Scientist: The target is Surface-adhesin protein E-like domain-containing protein.

Target sequence: MNRLWCLSAVLLLGGCSHGGVQQAPVPQAPPAAPLGMFKVVESPELATYFAANSLGLYQNNPQLRQFYLVNNYAKPAQLSGKPPINSSRAIRVINCERDETAQFGRVYFSEPFAQGVEVMRKEEVPQWAGFPRQSLLGELRNMACGIDAARLGAPPFEAPTH

Starting minibinder: MSLAERFRERLRRAKREGNPLYFAEFLAMAAEELRELGIPGIDEEMVRFFREVRRKIREGDERYIRAFRRVVLEPEEPLPLREYFEKLREALRR

Folding the sequences together gives this model.
Amino acid sequence: MNRLWCLSAVLLLGGCSHGGVQQAPVPQAPPAAPLGMFKVVESPELATYFAANSLGLYQNNPQLRQFYLVNNYAKPAQLSGKPPINSSRAIRVINCERDETAQFGRVYFSEPFAQGVEVMRKEEVPQWAGFPRQSLLGELRNMACGIDAARLGAPPFEAPTH
Amino acid sequence: MSLAERFRERLRRAKREGNPLYFAEFLAMAAEELRELGIPGIDEEMVRFFREVRRKIREGDERYIRAFRRVVLEPEEPLPLREYFEKLREALRR
């Protein structure tokens, strides 16, 4: 990061965010998506983001692409005895050869964009299912499978083995 | 064009061209997840309905496709799942 001014210039740094506070009459919009997260779809209840920087090969298989999908919830989900849930991060794997996909698990977080503390996690046995290319899953397949396997480095995260 | 711009353009194209499966999958997945979280106002009937809508559209059912385009894709403002559920059921009764 060559934005050192953000860190040090404001030893007033409790207010490094000070620049945004005063002039933001903007409706209490959620924070801007982190770099590398792209909204793929939304409704008034939740928005789904593709985390492009999470993309990698699942178990070194060029036809299996793993990545995170992040959901931000418009209203916090409150479960008894737990902090409020504002987002989740799901592990999804797509088979580029067979056009099949499965979710491998989900972690729930106290802040949007999978930030804050882990509130809950759900381990899942993957349930592989096919999908048409002209669907939401088909567009995710196009993005995840359209990059040559040789250009994907070490996977950014380790997905559960199944 | 950057990866971000490609994603945004594909999403715009899907909405502009009225790609019903893009949003039908989203509604079914959203209903499932919100129901699992215990969000009030999302019940099992709604989850089953959005799964059926997705299935019918995948099968090329023209009545479901037309209803979905009219209720979900053509309006500019997105609606909560409950409203989509009610409007789609009404549209499909005819």
């Amino acid at each position: 990061m060559n934005r050192l001014w953000c860190l040090s210039a404001v030893l007033l740094l409790g207010g490094c965010s000070h620049g945004g506070v005063q002039q933001a009459p903007v409706p209490q919009a959620p924070p801007a998506a982190p770099l590398g997260m792209f909204k793929v779809v939304e409704s008034p209840e939740l928005a789904t983001y593709f985390a492009a920087n999470s993309l990698g090969l699942y178990q070194n298989n060029p036809q299996l692409r793993q990545f995170y999908l992040v959901n931000n919830y418009a209203k916090p989900a409150q479960l008894s005895g737990k902090p409020p849930i504002n987002s989740s991060r799901a592990i999804r794997v797509i088979n580029c050869e067979r056009d099949e996909t499965a979710q491998f698990g989900r972690v729930y977080f106290s802040e949007p964009f999978a930030q804050g503390v882990e509130v809950m996690r759900k381990e899942e046995v993957p349930q592989w299912a096919g999908f048409p290319r002209q669907s939401l899953l088909g567009e995710l397949r196009n993005m995840a499978c359209g990059i040559d396997a040789a250009r994907l480095g070490a996977p950014p995260f380790e997905a559960p083995t199944h | 064009m950057s990866l971000a711009e490609r994603f945004r353009e594909r999403l715009r194209r899907a909405k502009r061209e009225g790609n019903p499966l893009y949003f039908a999958e989203f509604l079914a997945m959203a209903a499932e997840e919100l129901r699992e979280l215990g969000i009030p106002g999302i019940d099992e009937e709604m989850v089953r309905f959005f799964r059926e809508v997705r299935r019918k559209i995948r099968e090329g059912d023209e009545r479901y496709i037309r209803a979905f385009r009219r209720v979900v894709l053509e309006p500019e403002e997105p609606l909560p799942l409950r409203e989509y559920f009610e409007k789609l059921r009404e549209a499909l009764r005819r």

Colleague: All the structures and effects here come from a prediction model and may not reflect real binding.

Scientist: What is the expected binding outcome of F26M in the binder's second helix, with L79I in a loop?

Colleague: Probably diminished binding. Phe26 lies across the target's Val41, Glu42, Ser43 and Leu46, while methionine reaches only Val41. A broad ring seems to cover this strand surface better than a flexible chain. Binder position 79 is marginal either way. The starting design remains the current lead.

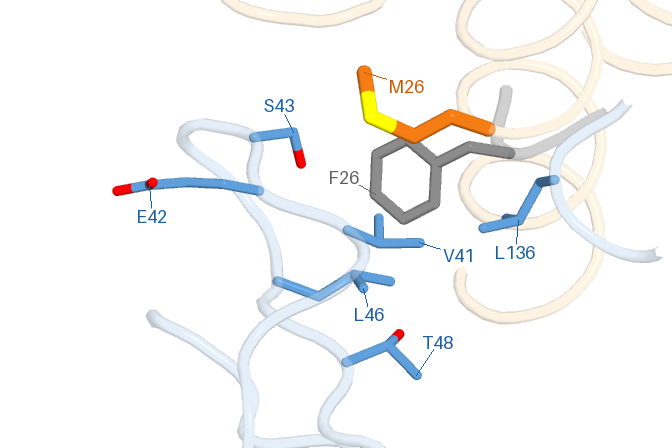
F26M near target Val41, Glu42, Ser43 and Leu46, with the old side chain gray, the new one orange and target residues blue. These views use one predicted model apiece and draw its polar contacts as dashes; the text counts only contacts that most of the models share.

Scientist: Predict the consequence of F7H and E33A for target engagement.

Colleague: Probably much weaker engagement. In the first helix, histidine gains a hydrogen bond to the target's Val40 backbone but gives up Phe7's hydrophobic contact with target Phe50 and Met143. In the second, alanine removes Glu33's hydrogen bonds to target Asn71, Tyr73 and Ser88 and its salt bridge with Arg106. Either loss could be responsible.

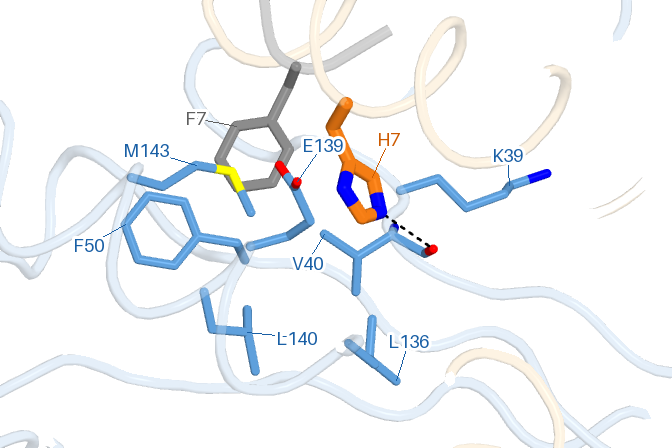
F7H beside target Val40, Phe50, Glu139 and Met143.

Scientist: Is L37M with I42R a gain-of-affinity combination?

Colleague: No, predicted affinity drops sharply. Leu37, late in the second helix, nestles against the target's Tyr73, Ala77 and Tyr108. Methionine keeps the tyrosines but loses Ala77, so leucine's branched shape may fit better. Binder position 42 has no lasting target contact before or after, though its new charge could act indirectly.

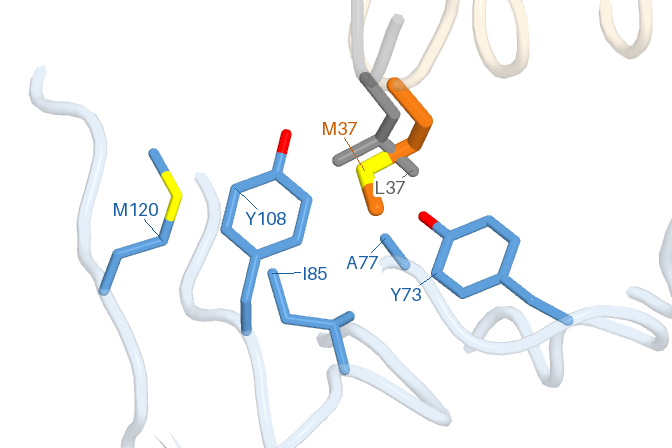
L37M among target Tyr73, Ala77 and Tyr108.

Scientist: What should we expect from L21V and L37W, both in the second helix?

Colleague: Probably greatly diminished binding. No reliable bound arrangement emerges, so I can't describe new contacts. Tryptophan may be too bulky for Leu37's site, and valine, which is less comfortable in helices, may not replace Leu21 against the target's Pro132 and Ser135.

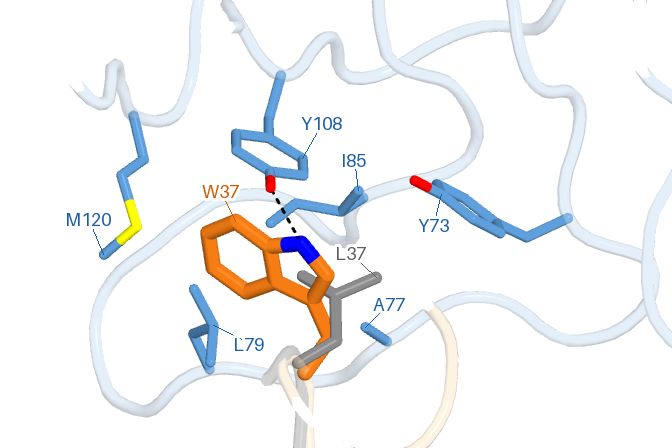
L37W with target Tyr73, Ala77, Ile85 and Tyr108.

Scientist: What do you predict for engagement with F7Y and I39V?

Colleague: Probably little change, so the current lead stays. Tyr7 doesn't hold Phe7's contacts with the target's Val40, Phe50 and Met143, and the shorter Val39 in the binder's loop no longer reaches target Ala77. The contacts don't explain why these losses cost so little.

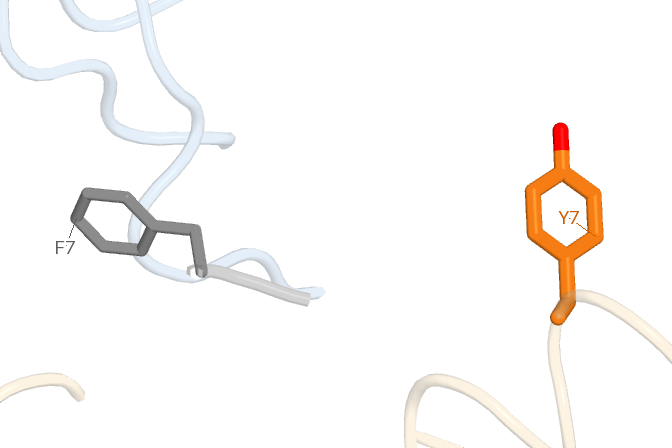
F7Y with the old binder laid onto the new pose, and no target residue close enough to draw.

Scientist: Do L21A and R58H raise affinity?

Colleague: No, they are predicted to reduce it. Alanine still touches the target's Ser135 but loses Pro132, while His58 in the third helix meets that proline as Arg58 does. Poorer coverage of this target loop is a plausible cause, and added contacts along the binder's first helix evidently don't compensate.

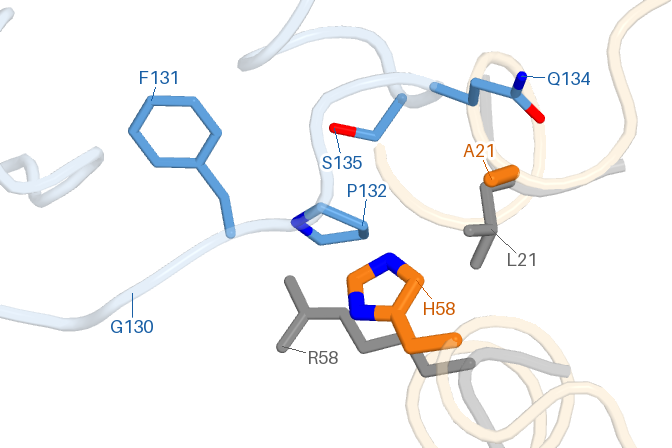
L21A and R58H near target Pro132, Gln134 and Ser135.

Scientist: What is the expected outcome of E25N and P78I?

Colleague: Probably much poorer binding. Glu25, in the second helix, hydrogen-bonds to the target's Ser135 and the backbone of Leu136 and Leu137. A carboxylate suits the exposed backbone amides where a helix begins, and the shorter, neutral asparagine holds none of these bonds. Ile78 gains contact with target Glu42 and Ser43, although losing proline may loosen the binder's loop.

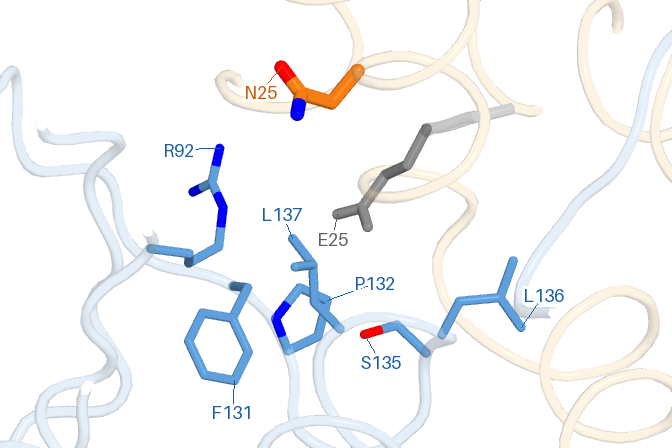
E25N near target Ser135, Leu136 and Leu137.

Scientist: Predict the effect of I39V with L81V on engagement.

Colleague: Probably stronger engagement, and this mutant becomes the current lead. Val81, in the fifth helix, keeps Leu81's contact and backbone hydrogen bond with the target's Glu45, and the binder's Pro80 now touches Glu45 too. Val39 again loses target Ala77. The smaller Val81 may let its neighborhood settle closer, but the contacts explain the gain only weakly, and neither swap appears alone.

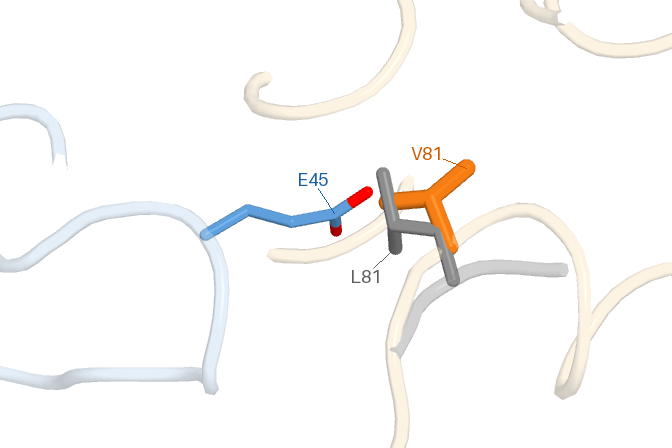
L81V beside target Glu45.

Scientist: Is N19D plus E33W a gain in affinity?

Colleague: No, the prediction is a steep loss, with no dependable placement on the target. In the current lead, Glu33 bonds to the target's Tyr73 and pairs with Arg106, and a bulky, neutral tryptophan cannot replace that charge. The binder's loop residue Asn19 hydrogen-bonds to the target's Gln134 backbone, a bond that aspartate might also upset.

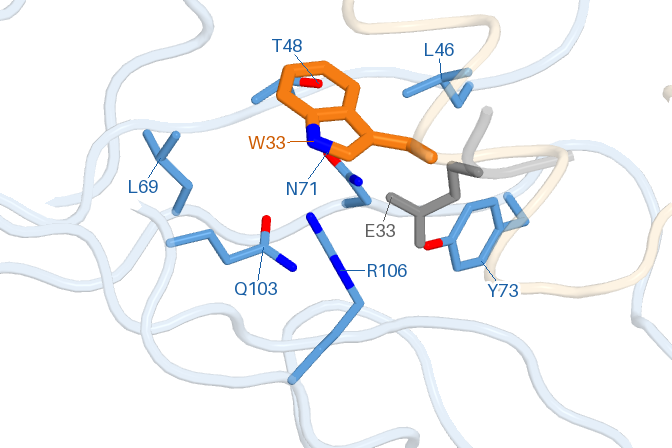
E33W near target Asn71, Tyr73 and Arg106.

Scientist: What binding outcome do you expect from Y22V and E25F?

Colleague: Probably severely diminished binding, and the complex is too uncertain to read. In the current lead, Tyr22 hydrogen-bonds to the target's Val40 backbone and leans against Val41, Leu136 and Glu139. Valine lacks both the reach and the hydroxyl, and phenylalanine cannot make Glu25's hydrogen bonds. The pair presumably strips away neighboring anchors in the second helix.

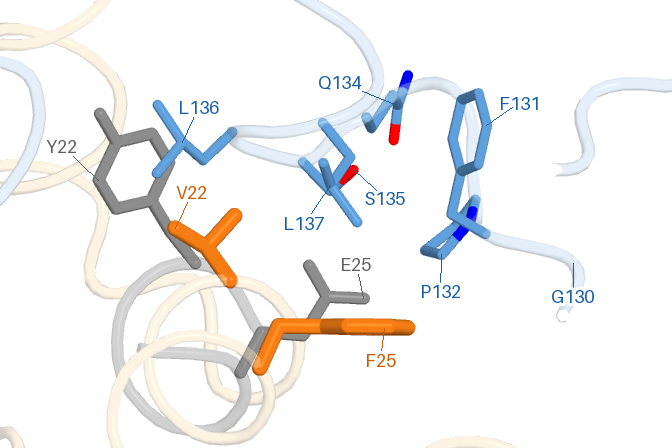
Y22V and E25F near target Ser135, Leu136 and Leu137.

Scientist: What is the predicted consequence of R10Y and L21F?

Colleague: Probably weaker engagement. Tyr10 touches the target's Glu139 as Arg10 does, and Phe21 keeps Leu21's partners, Pro132 and Ser135. However, the binder's Glu25 loses its hydrogen bond to Ser135, and its Arg58 leaves Pro132. The larger ring may disturb its neighbors, suggesting that this site favors leucine's particular size and shape.

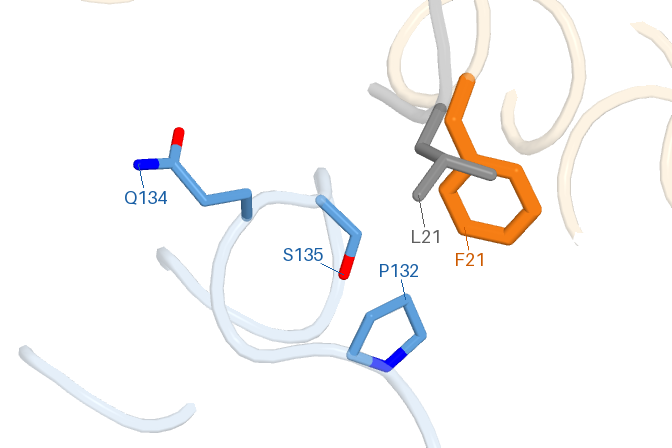
L21F beside target Pro132, Gln134 and Ser135.

Scientist: Does affinity rise with F7Y and R10P in the first helix?

Colleague: Yes, predicted affinity improves greatly, making this mutant the current lead. Tyr7 keeps the phenylalanine's present contacts with the target's Phe38, Phe50 and Met143, adds Ala52, and hydrogen-bonds to the Met143 backbone. Pro10 touches target Met143 as well as Glu139, and the binder's Leu3, Arg8 and Leu11 gain target Ile147, Phe38 and Lys39, respectively.

Proline often bends a helix and may reseat this one so that the tyrosine fits. The earlier F7Y mutant shows no predicted gain, so tyrosine's value seems to depend on context, and neither swap earns sole credit.

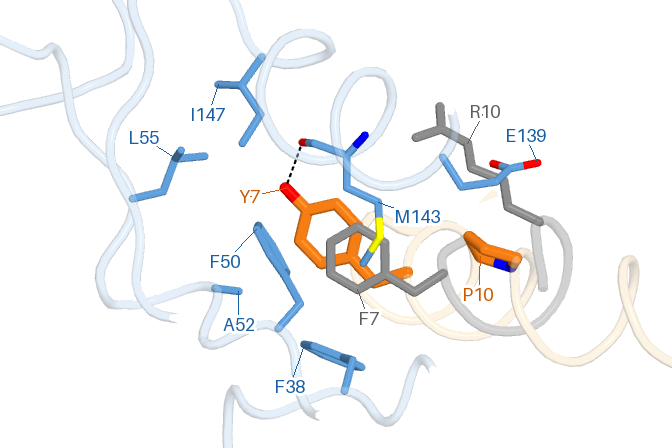
F7Y and R10P among target Phe38, Phe50, Ala52, Glu139 and Met143.

Scientist: What is the expected binding outcome of F26I and L34N?

Colleague: Probably much diminished binding. Isoleucine, like methionine earlier, retains only the target's Val41, losing Ser43 and Leu46. Polar Asn34 merely grazes target Glu45, whereas Leu34 rests against both Glu45 and Leu46. The binder shifts, and its Tyr7 leaves target Phe38 and Phe50. Hydrophobic cover around Leu46 may therefore help position the whole binder.

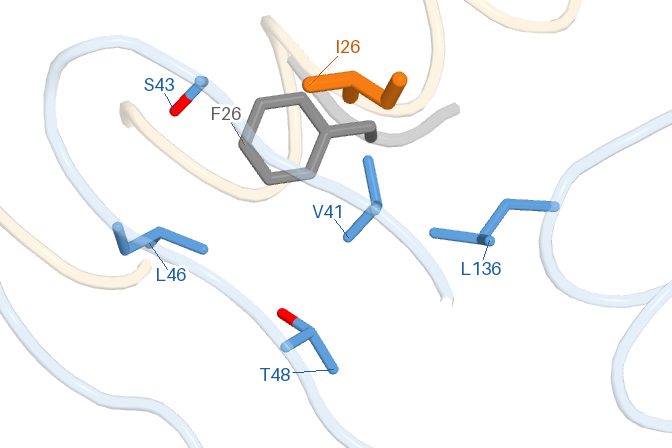
F26I near target Val41, Ser43 and Leu46.

Scientist: Predict how L37E and P80Q affect engagement.

Colleague: Probably far weaker engagement. Glu37 gains a hydrogen bond to the target's Tyr73 but loses Ile85 and Tyr108, which leucine touches in the current lead. That bond is unlikely to repay placing a charge on a largely hydrophobic patch. Gln80 keeps proline's contact with target Glu45, though it may make the binder's loop more flexible.

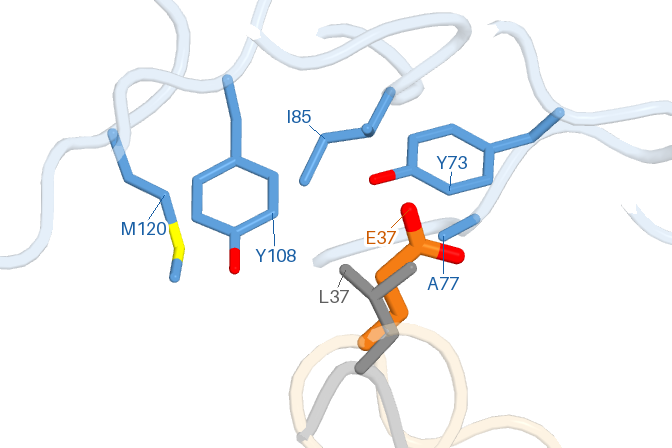
L37E among target Tyr73, Ala77, Ile85 and Tyr108.

Scientist: Are R13H and P78F gain-of-affinity swaps together?

Colleague: No, modelled affinity falls a long way. In the current lead, Arg13 of the first helix forms a salt bridge with the target's Glu139. Histidine, shorter and mostly neutral, loses it. Phe78 adds target Ser43 to proline's contact with Pro44, but as with Ile78, extra contact there doesn't rescue the mutant.

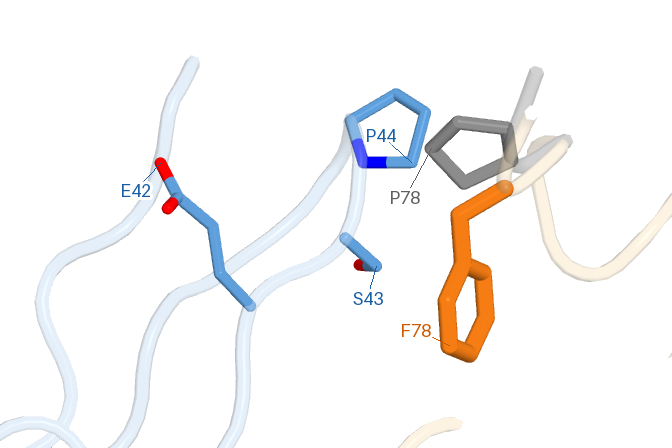
P78F beside target Glu42, Ser43 and Pro44.

Scientist: What outcome is expected for Y7I and R8Y?

Colleague: Probably diminished binding. Isoleucine still meets the target's Phe38, Phe50 and Met143, but loses Ala52 and the backbone hydrogen bond. Tyr8 touches target Lys39, whereas Arg8 lies against Phe38. The binder's Leu3, Pro10 and Leu11 also shed contacts, suggesting a less snugly seated first helix.

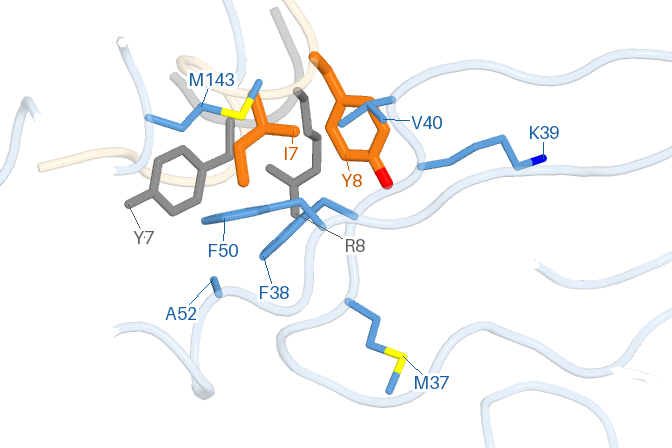
Y7I and R8Y near target Phe38, Lys39, Phe50, Ala52 and Met143.

Scientist: Which design comes out best overall?

Colleague: The mutant carrying I39V and L81V, followed by F7Y and R10P. It is predicted to bind far better than the starting design, with a confidently modelled interface.

Final sequence: MSLAERYREPLRRAKREGNPLYFAEFLAMAAEELRELGVPGIDEEMVRFFREVRRKIREGDERYIRAFRRVVLEPEEPLPVREYFEKLREALRR

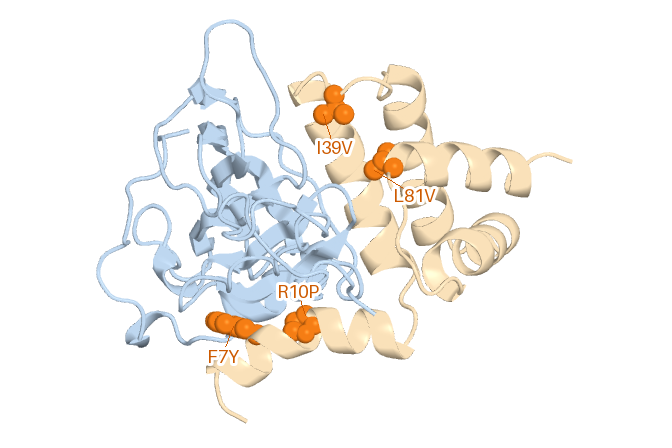
The final complex, with the target pale blue, the binder pale orange and side chains that differ from the start as orange spheres.

Scientist: So what does this target want from a binder?

Colleague: The swaps all come in pairs, so single-position preferences are inferences. The predictions favor well-fitted hydrophobic side chains: binder Phe26 and Leu34 around target Leu46, Leu37 against target Tyr73 and Tyr108, and Leu21 on target Pro132. In the first helix they favor Tyr7 together with Pro10, reaching target Phe38, Phe50 and Met143.

They also favor keeping the polar anchors: binder Tyr22 to the target's Val40 backbone, Glu25 to the helix start at Leu136 and Leu137, Glu33 to Tyr73 and Arg106, and Arg13 to Glu139. Valine suffices at binder position 81, whose hydrogen bond to target Glu45 uses the backbone.

They disfavor removing those anchors, losing the ring at binder position 26, resizing the leucines at 21 and 37, or putting polar groups at 34 and 37. Extra contact elsewhere, as at position 78, is not predicted to make up for a lost anchor.